Designing a minibinder against a sigma-70 factor

A tryptophan, side by side with a second one on a helix near the end of the chain, was the landmark of this site. Around it lay leucines, and beyond them arginines and lysines. The target was an RNA polymerase sigma-70 factor from Chitinophagaceae, possibly just one domain of it. Every structure and outcome here came from a model's prediction, and none from an experiment.

The target sequence: MIAALKEDNLLAFNEVYYAYHKKIYHFILRKTKSSFLAEEVTQLTFIKCWNYRASLDENLGIDIQLFRIARTTLVDQLRKTTAYQEKVIHVVNSYLIPQDELWNRMAEKELQQQLAKAMEEMPPMRRKVFEMSRFKGMSYQQIAHELSLSSRTVEAHIFQATRQLRHYLGPLLLAWWIGNH

The starting binder, 65 residues long: SDDDEELEEVILEILALFAKKLKKFPSLSPKVKQIIFDVFYDMFDEPISEDNKEKIKKIKEQLSQ

In silico complex, binder last:
């Protein structure tokens, strides 16, 4: 298969694409939580595979080399995400005419409001465990002892609290990060 | 494995820059900044080596100042 790719065989390339494009896509989607990046990185991965096919190692599996290209491409695209290429486009951007200072003040206020909302909507035990850990600085063992819980239960509460905070804060954090590049 | 190390280095660079920008929010307490940092870090969903976890901890500690 790699030898055929090096001979410019488009049928071999098509077979490689259909065998692996979904696997590459889901790999990137899991890493980034962005269907846009997953589509873009997948497309670039196979374009690079074709363009640099002469450099493929015939002694390695094509899958190993495709995932290597995908990881490198992801790294490149993450760096571009911190640039202001696609940024925008969250369309609140007409408000960025006063630029970074106003946007940062709005983001700061919204972050405080979303954090407060997320904390208010947590189940009481999850909120208590999270507050003991993050605001009081207690170890998981100290929390487990004080609340008569197992350490595993404390870890589960912290994990679920972090996921809940991510649900409320994630879109804003991503938009703020992209908008400030 | 080398590819994993390169990805972790990019994540560290992004986290360091994020912390630097977050440090400039005057109305957020240091503990709130660290919570926001933890959420942003969690969004990468990437297993991180123990050596790099220590570097992330040091970046996060800058938010206490």
């Amino acid at each position: 298969m790699i030898a055929a790719l090096k001979e410019d065989n488009l049928l071999a390339f098509n077979e490689v694409y259909y065998a692996y494009h979904k696997k590459i896509y889901h790999f990137i989607l899991r890493k980034t939580k962005s269907s846009f990046l997953a589509e873009e990185v997948t497309q670039l991965t196979f374009i690079k595979c074709w363009n640099y096919r002469a450099s493929l190692d015939e002694n390695l599996g094509i899958d190993i080399q495709l995932f290597r290209i995908a990881r490198t491409t992801l790294v490149d695209q993450l760096r571009k995400t911190t640039a202001y290429q696609e940024k925008v486009i969250h369309v609140v951007n007409s408000y960025l005419i006063p630029q970074d200072e106003l946007w940062n003040r709005m983001a700061e206020k919204e972050l405080q409001q979303q954090l407060a909302k997320a904390m208010e909507e947590m189940p009481p035990m999850r909120r208590k465990v999270f507050e003991m850990s993050r605001f009081k600085g207690m170890s998981y063992q100290q929390i487990a002892h004080e609340l008569s819980l197992s350490s595993r239960t404390v870890e589960a509460h912290i994990f679920q609290a972090t996921r809940q905070l991510r649900h409320y804060l994630g879109p804003l954090l991503l938009a703020w990060w992209i908008g400030n590049h | 494995s080398d590819d994993d190390e390169e990805l972790e280095e990019v994540i560290l660079e992004i986290l360091a820059l994020f912390a630097k920008k977050l440090k400039k929010f005057p109305s957020l307490s240091p503990k709130v900044k660290q919570i926001i940092f933890d959420v942003f870090y969690d969004m990468f969903d990437e297993p991180i080596s123990e050596d790099n976890k220590e570097k992330i901890k040091k970046i996060k500690e800058q938010l206490s100042q």

That tryptophan was the target's W177, and the binder faced the site with two helices and the loop between them. Each mutant was built on the running best and compared with it. Swapped residues always belong to the binder, and the residues they touch to the target.

1. We began in the second helix with I36->F/V39->F/F40->I. I36 had touched L111 and L173, V39 had nestled among L165, R166, L169 and L173, and F40 had rested against L173 and W177. The combination was predicted to be severely damaging. No reliable complex emerged, perhaps because the new rings overcrowded the area around L173.

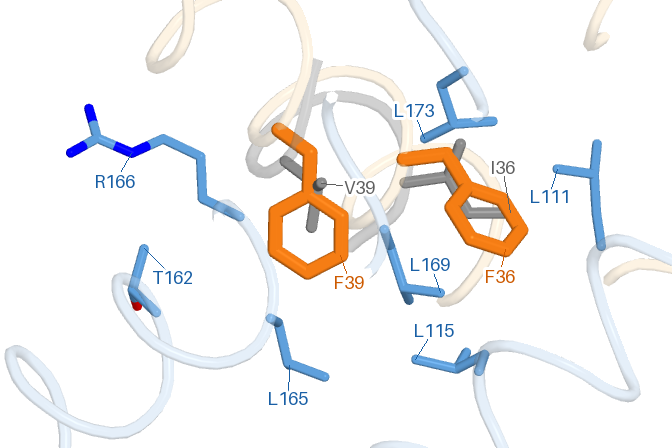
V39->F and I36->F near the target's L111, L169 and L173, with old side chains in gray, new ones in orange and target residues in blue. These views use one predicted model apiece and draw its polar contacts as dashes; the discussion ignores those that don't recur across predictions.

2. Next came V10->N/F18->Y/I35->L. V10 had lain against L78 and R79, F18 against L173, W176 and W177, and I35 against F130, R134 and F135. Affinity was expected to fall sharply. The binder could not be placed with confidence; adding polar groups to greasy contacts was one plausible cause.

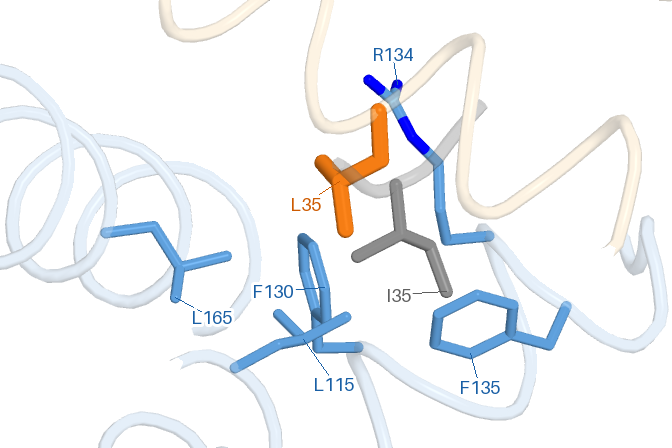
I35->L beside the target's F130, R134 and F135.

3. F18->I/K21->R/D42->V changed that same aromatic residue, a lysine that touched W176 and hydrogen-bonded to the N180 backbone, and an aspartate paired with R163 and R166. This was predicted to be highly damaging. The pose was again uncertain, though losing both a ring near the tryptophans and an acid near the arginines could account for the result.

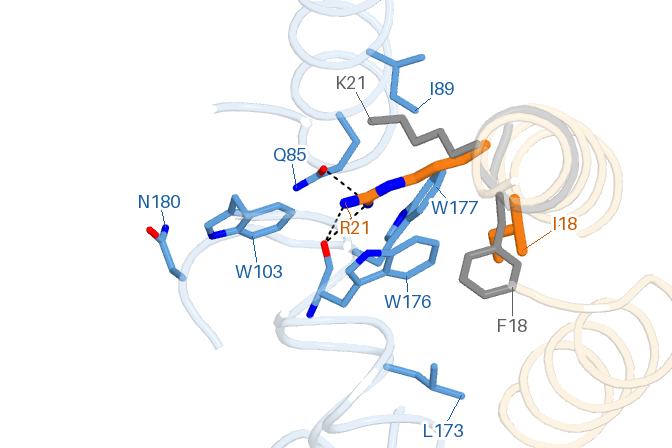
K21->R and F18->I with the target's L173, W176, W177 and N180.

4. In the loop, F25->L/S27->G replaced a ring touching N104, E108, L111 and W176, and a serine whose backbone bonded to E108 and Q112. The pair was expected to enhance affinity and became the running best. L25 kept its predecessor's partners except L111, and G27 kept the backbone hydrogen bonds. The contacts showed no obvious gain, but glycine may have let the loop turn more easily.

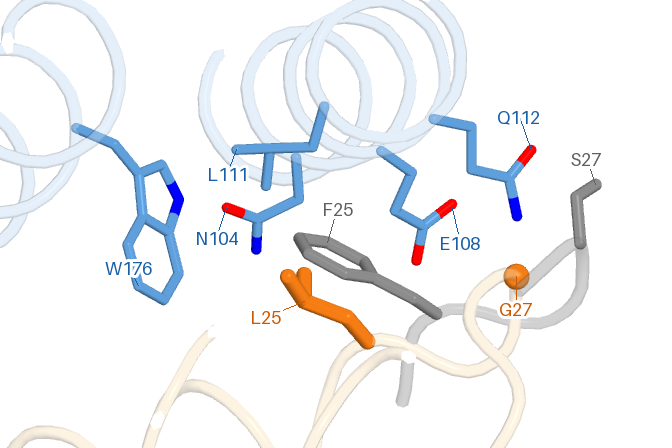
F25->L and S27->G by the target's N104, E108, Q112 and W176.

5. In K24->L/M43->Q/E46->D, only M43 had held steady contacts, with R166, G170 and L174. The swaps were predicted to be tolerated, leaving the ranking about level, and were not kept. L24 reached V92, Q43 hydrogen-bonded to K33 and G170, and D46 paired with the target's K31. Those gains may have been offset by salt bridges lost at the binder's D42 and D45.

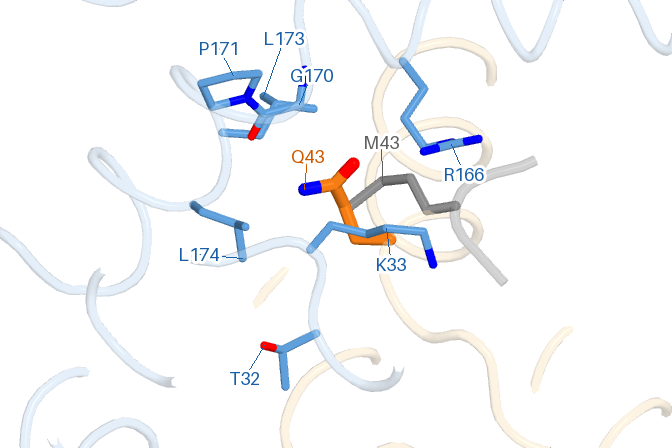
M43->Q among the target's K33, R166, G170 and L174.

6. I14->Q/V32->I/M43->Q altered that methionine again, along with I14, which had leaned on W177, and V32, which had met L115. This mutant was expected to reduce affinity. I32 and Q43 stayed near their old partners, while Q14 hydrogen-bonded to L78, T82 and W177. Those bonds possibly repaid too little of the cost of drawing an amide out of water.

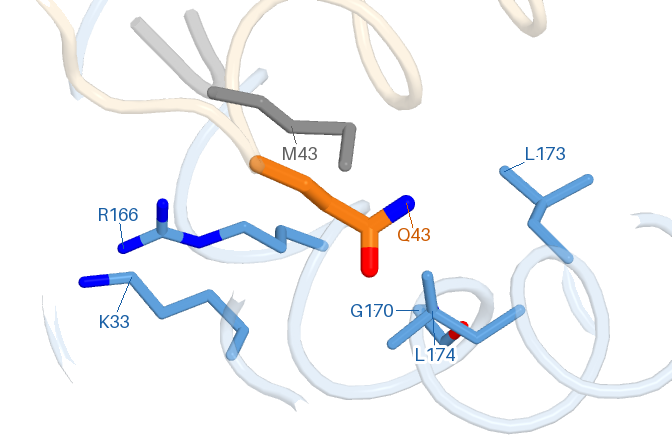
M43->Q near the target's R166, G170 and L174.

7. With E13->R/D45->G, E13 had lacked a steady partner, while D45 had formed a salt bridge to R166. The prediction was that the pair would be damaging. Neither new residue held a contact, and the binder shifted. Removing an acid beside this basic patch, or loosening the helix with glycine, may have been responsible.

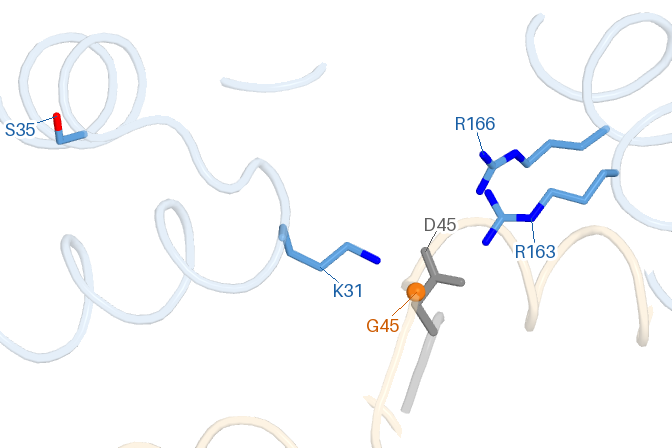
D45->G with the target's K31, R163 and R166.

8. I14->S/L17->Y/L25->S replaced two residues resting on W177 and the loop leucine beside N104, E108 and W176. A large loss of affinity was expected. S14 still touched W177, but Y17 moved to H181, and S25 hydrogen-bonded to E108 while leaving W176. The tryptophans had probably lost too much hydrophobic cover.

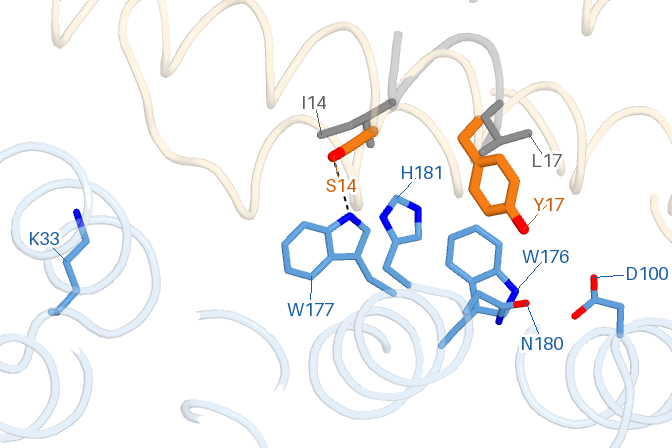
L17->Y and I14->S around the target's W176, W177 and H181.

9. Then came K21->V/V32->A/D45->P. K21 had reached W176, W177 and N180, V32 had touched L115, and D45 had paired with R166. Together the swaps were predicted to be very damaging. In a shifted pose, V21 met I89 and W176 without a hydrogen bond, A32 only grazed L115, and P45 lay against the target's K31. Shorter side chains and a proline within a helix were all plausible liabilities.

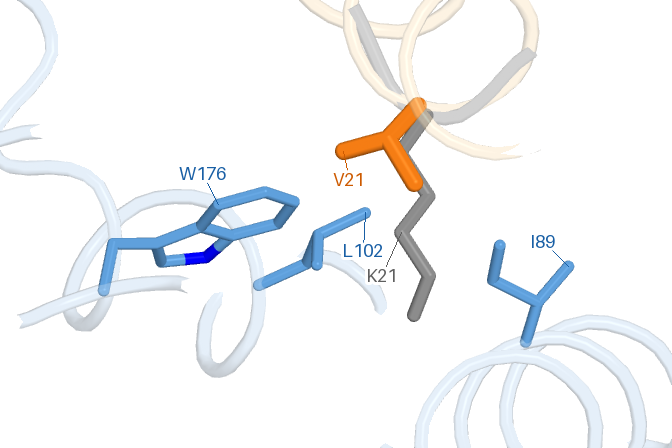
K21->V near the target's I89 and W176, with the old binder superimposed on the new pose.

10. P26->E/F40->Y/D42->K involved a proline that brushed E108, the ring on L173 and W177, and the acid bridging R163 and R166. The set was expected to reduce affinity. The E26 backbone bonded to E108, and Y40 hydrogen-bonded to W177 but left L173. K42 lost the salt bridges, and its positive charge was likely unwelcome among arginines.

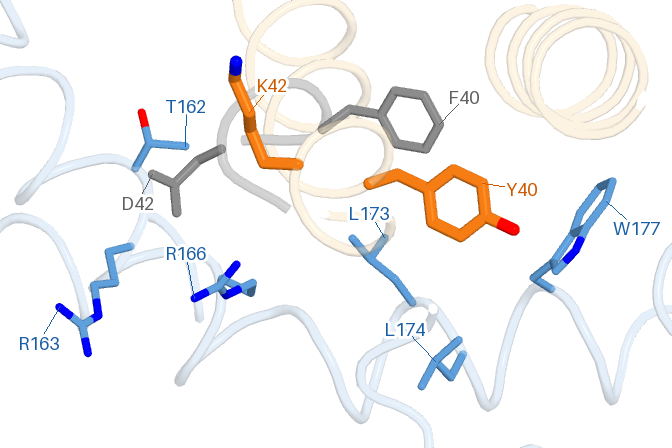
D42->K and F40->Y with the target's R163, R166, L173 and W177.

11. I14->L/I36->L exchanged the isoleucine on W177 and the one on L111 and L173 for their isomers. The change was predicted to be tolerated, with no clear difference, so the running best stood. Both leucines kept the same partners, suggesting some latitude in shape where size and greasiness were preserved.

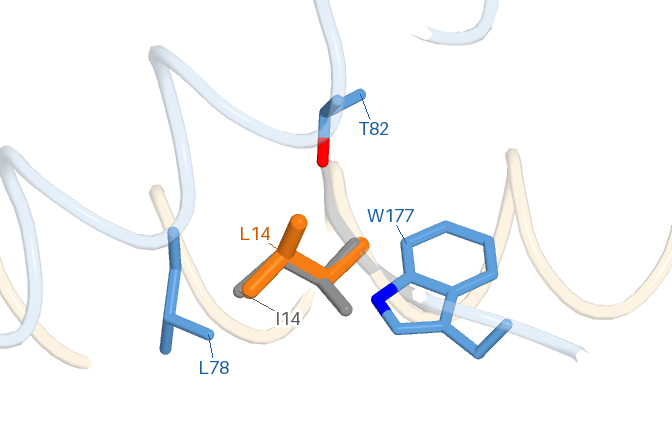
I14->L beside the target's L78, T82 and W177, with the old binder overlaid on the new pose.

12. V32->I/M43->Q/P47->N revisited the valine on L115 and the methionine by R166, G170 and L174, and added a proline with no steady contact. It was predicted to be advantageous and took over as the running best. I32 stayed on L115, while Q43 and N47 hydrogen-bonded to the backbone of the target's T32 and K31, respectively. Mutant 6 had shared the first two swaps, so the difference lay in keeping I14, introducing N47, or both.

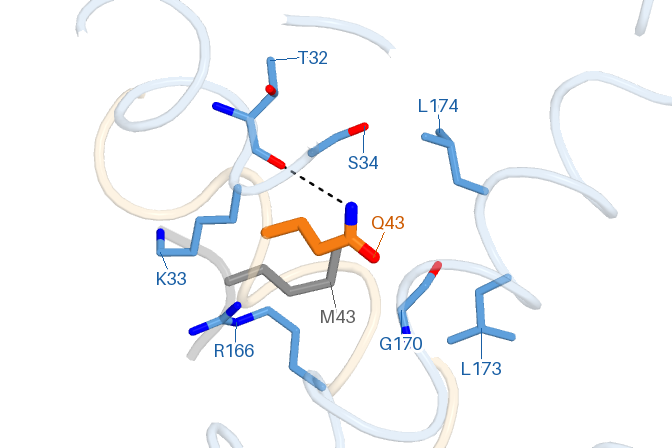
M43->Q with the target's T32, K33, R166 and G170.

13. L25->M/D38->I changed the leucine against N104, E108 and W176, and an aspartate paired with R134. Lower affinity was expected. M25 no longer touched N104, and I38 lay against R134 without balancing its charge. Either loss could have contributed.

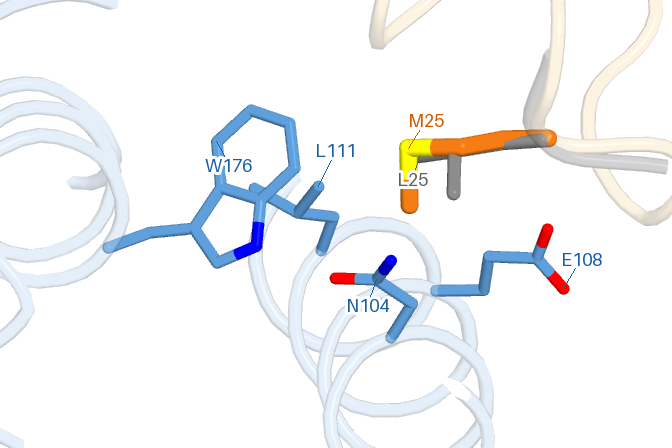
L25->M by the target's N104, E108 and W176.

14. F18->L/F40->Q replaced the ring on W176 and W177 and the ring on L173 and W177. The model predicted severe damage. Yet L18 still touched both tryptophans, and Q40 touched L173 and hydrogen-bonded to W177. Keeping the same neighbors was apparently no substitute for broad aromatic surfaces.

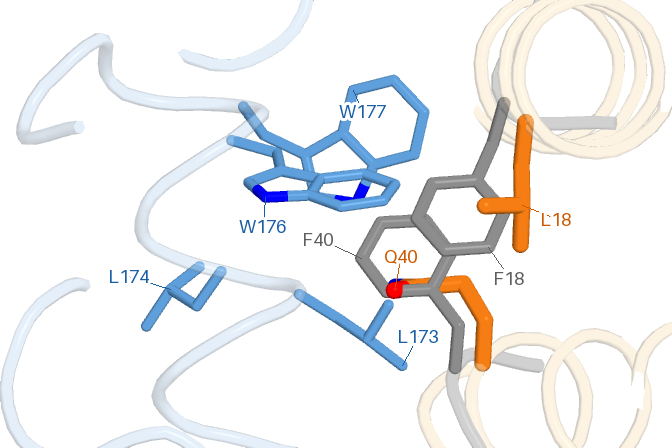
F18->L and F40->Q facing the target's L173, W176 and W177.

15. In E9->K/P26->Y/I36->L, E9 had lacked a steady partner, P26 had grazed E108, and I36 had sat on L111 and L173. Enhanced affinity was expected, and this became the running best. K9 stayed free, L36 kept its partners, and the backbones of Y26 and the binder's K24 bonded to E108 and R105, respectively. Unlike proline, tyrosine has a backbone NH to donate, which may have helped, although glutamate had bonded there too without rescuing mutant 10.

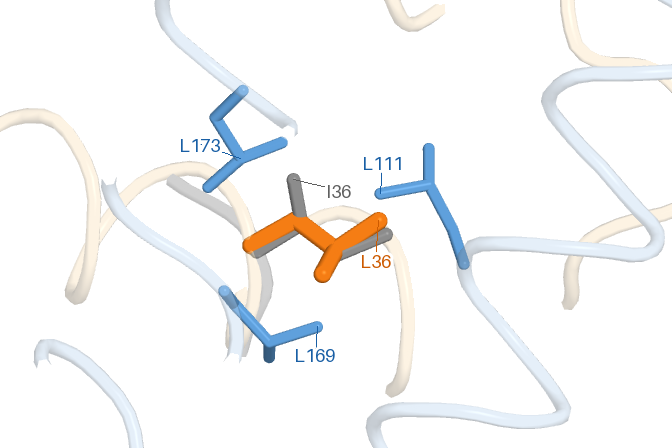
I36->L among the target's L111, L169 and L173.

16. For I14->L/L25->Q/N47->D, I14 had touched L78, T82 and W177, L25 had touched N104, E108 and W176, and N47 had bonded to the backbone of the target's K31. These swaps were expected to reduce affinity greatly. L14 lost T82, Q25 lost N104, and D47 formed a salt bridge with that lysine. Since I14->L had been tolerated in mutant 11, suspicion fell more on the other two, particularly the polar residue against W176.

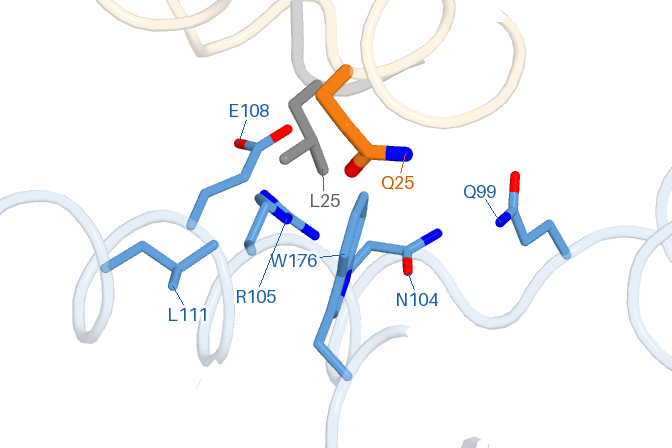
L25->Q near the target's N104, E108 and W176.

17. D4->E/K21->H/K31->S changed an aspartate just within reach of R71, and lysines that lay against W176 and F135, respectively, and bonded to their backbones. The outcome was predicted to be strongly damaging. E4 held no contact, S31 stayed by F135 but bonded to the R134 backbone, and H21 turned toward Q85, V88 and I89. The binder's L22 and L25 also left W176, so uncovering that ring was a likely cost.

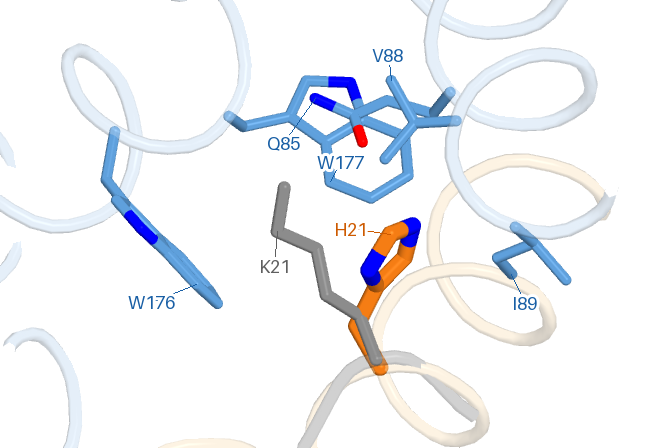
K21->H with the target's Q85, V88, I89 and W176.

18. L25->I/E46->W replaced the leucine on N104, E108 and W176, and a glutamate paired with R30. Affinity was expected to drop steeply. I25 kept the same partners, but W46 found none, and the binder's K24, Y26 and G27 lost their backbone bonds to R105 or E108. Isoleucine's branching near the backbone may have distorted the loop, compounding the lost salt bridge.

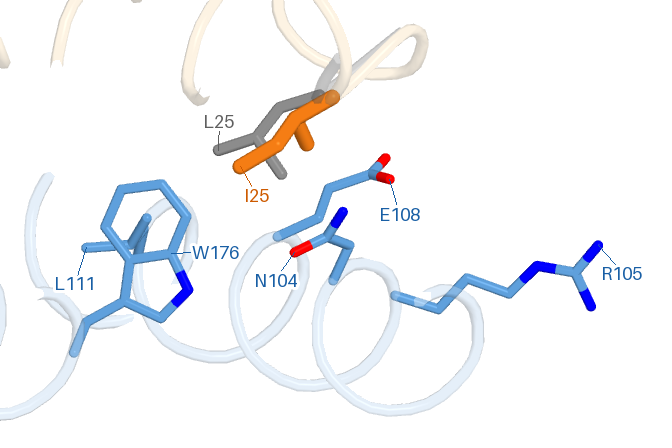
L25->I beside the target's N104, R105, E108 and W176.

The best design overall was mutant 15, carrying E9->K/F25->L/P26->Y/S27->G/V32->I/I36->L/M43->Q/P47->N. It was predicted to bind far better than the starting design, with a confidently modelled interface.

Its sequence: SDDDEELEKVILEILALFAKKLKKLYGLSPKIKQILFDVFYDQFDENISEDNKEKIKKIKEQLSQ

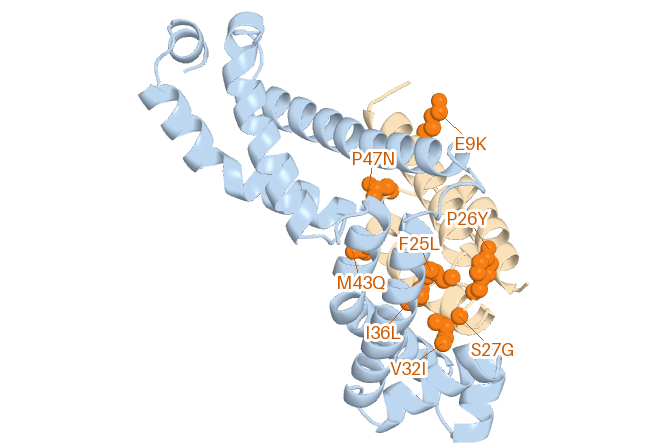
The whole final complex, with the target in pale blue, the binder in pale orange and side chains that differ from the start as orange spheres.

So what did this target want? Swaps always came in groups, so each preference was an inference. The predictions favored hydrophobic cover for the target's L173, W176 and W177, supplied by the binder's F18 and F40, with I14 and L17 alongside and a long lysine at 21. Aliphatic residues at binder positions 32, 35, 36 and 39 covered the adjoining surface of L111, L115, F135 and L165. In the loop, the favored arrangement was leucine at 25, followed by tyrosine and glycine with their backbones bonded to the target's E108.

At the rim, the predictions favored acids at binder positions 38, 42, 45 and 46, facing the target's R134, R166, K33 and R30, and accommodated amides at 43 and 47. They disfavored mutants that stripped those acids of their negative charge, replaced F18, F40 or K21, crowded positions 36 and 39 with rings, or put polar side chains at 14 or 25.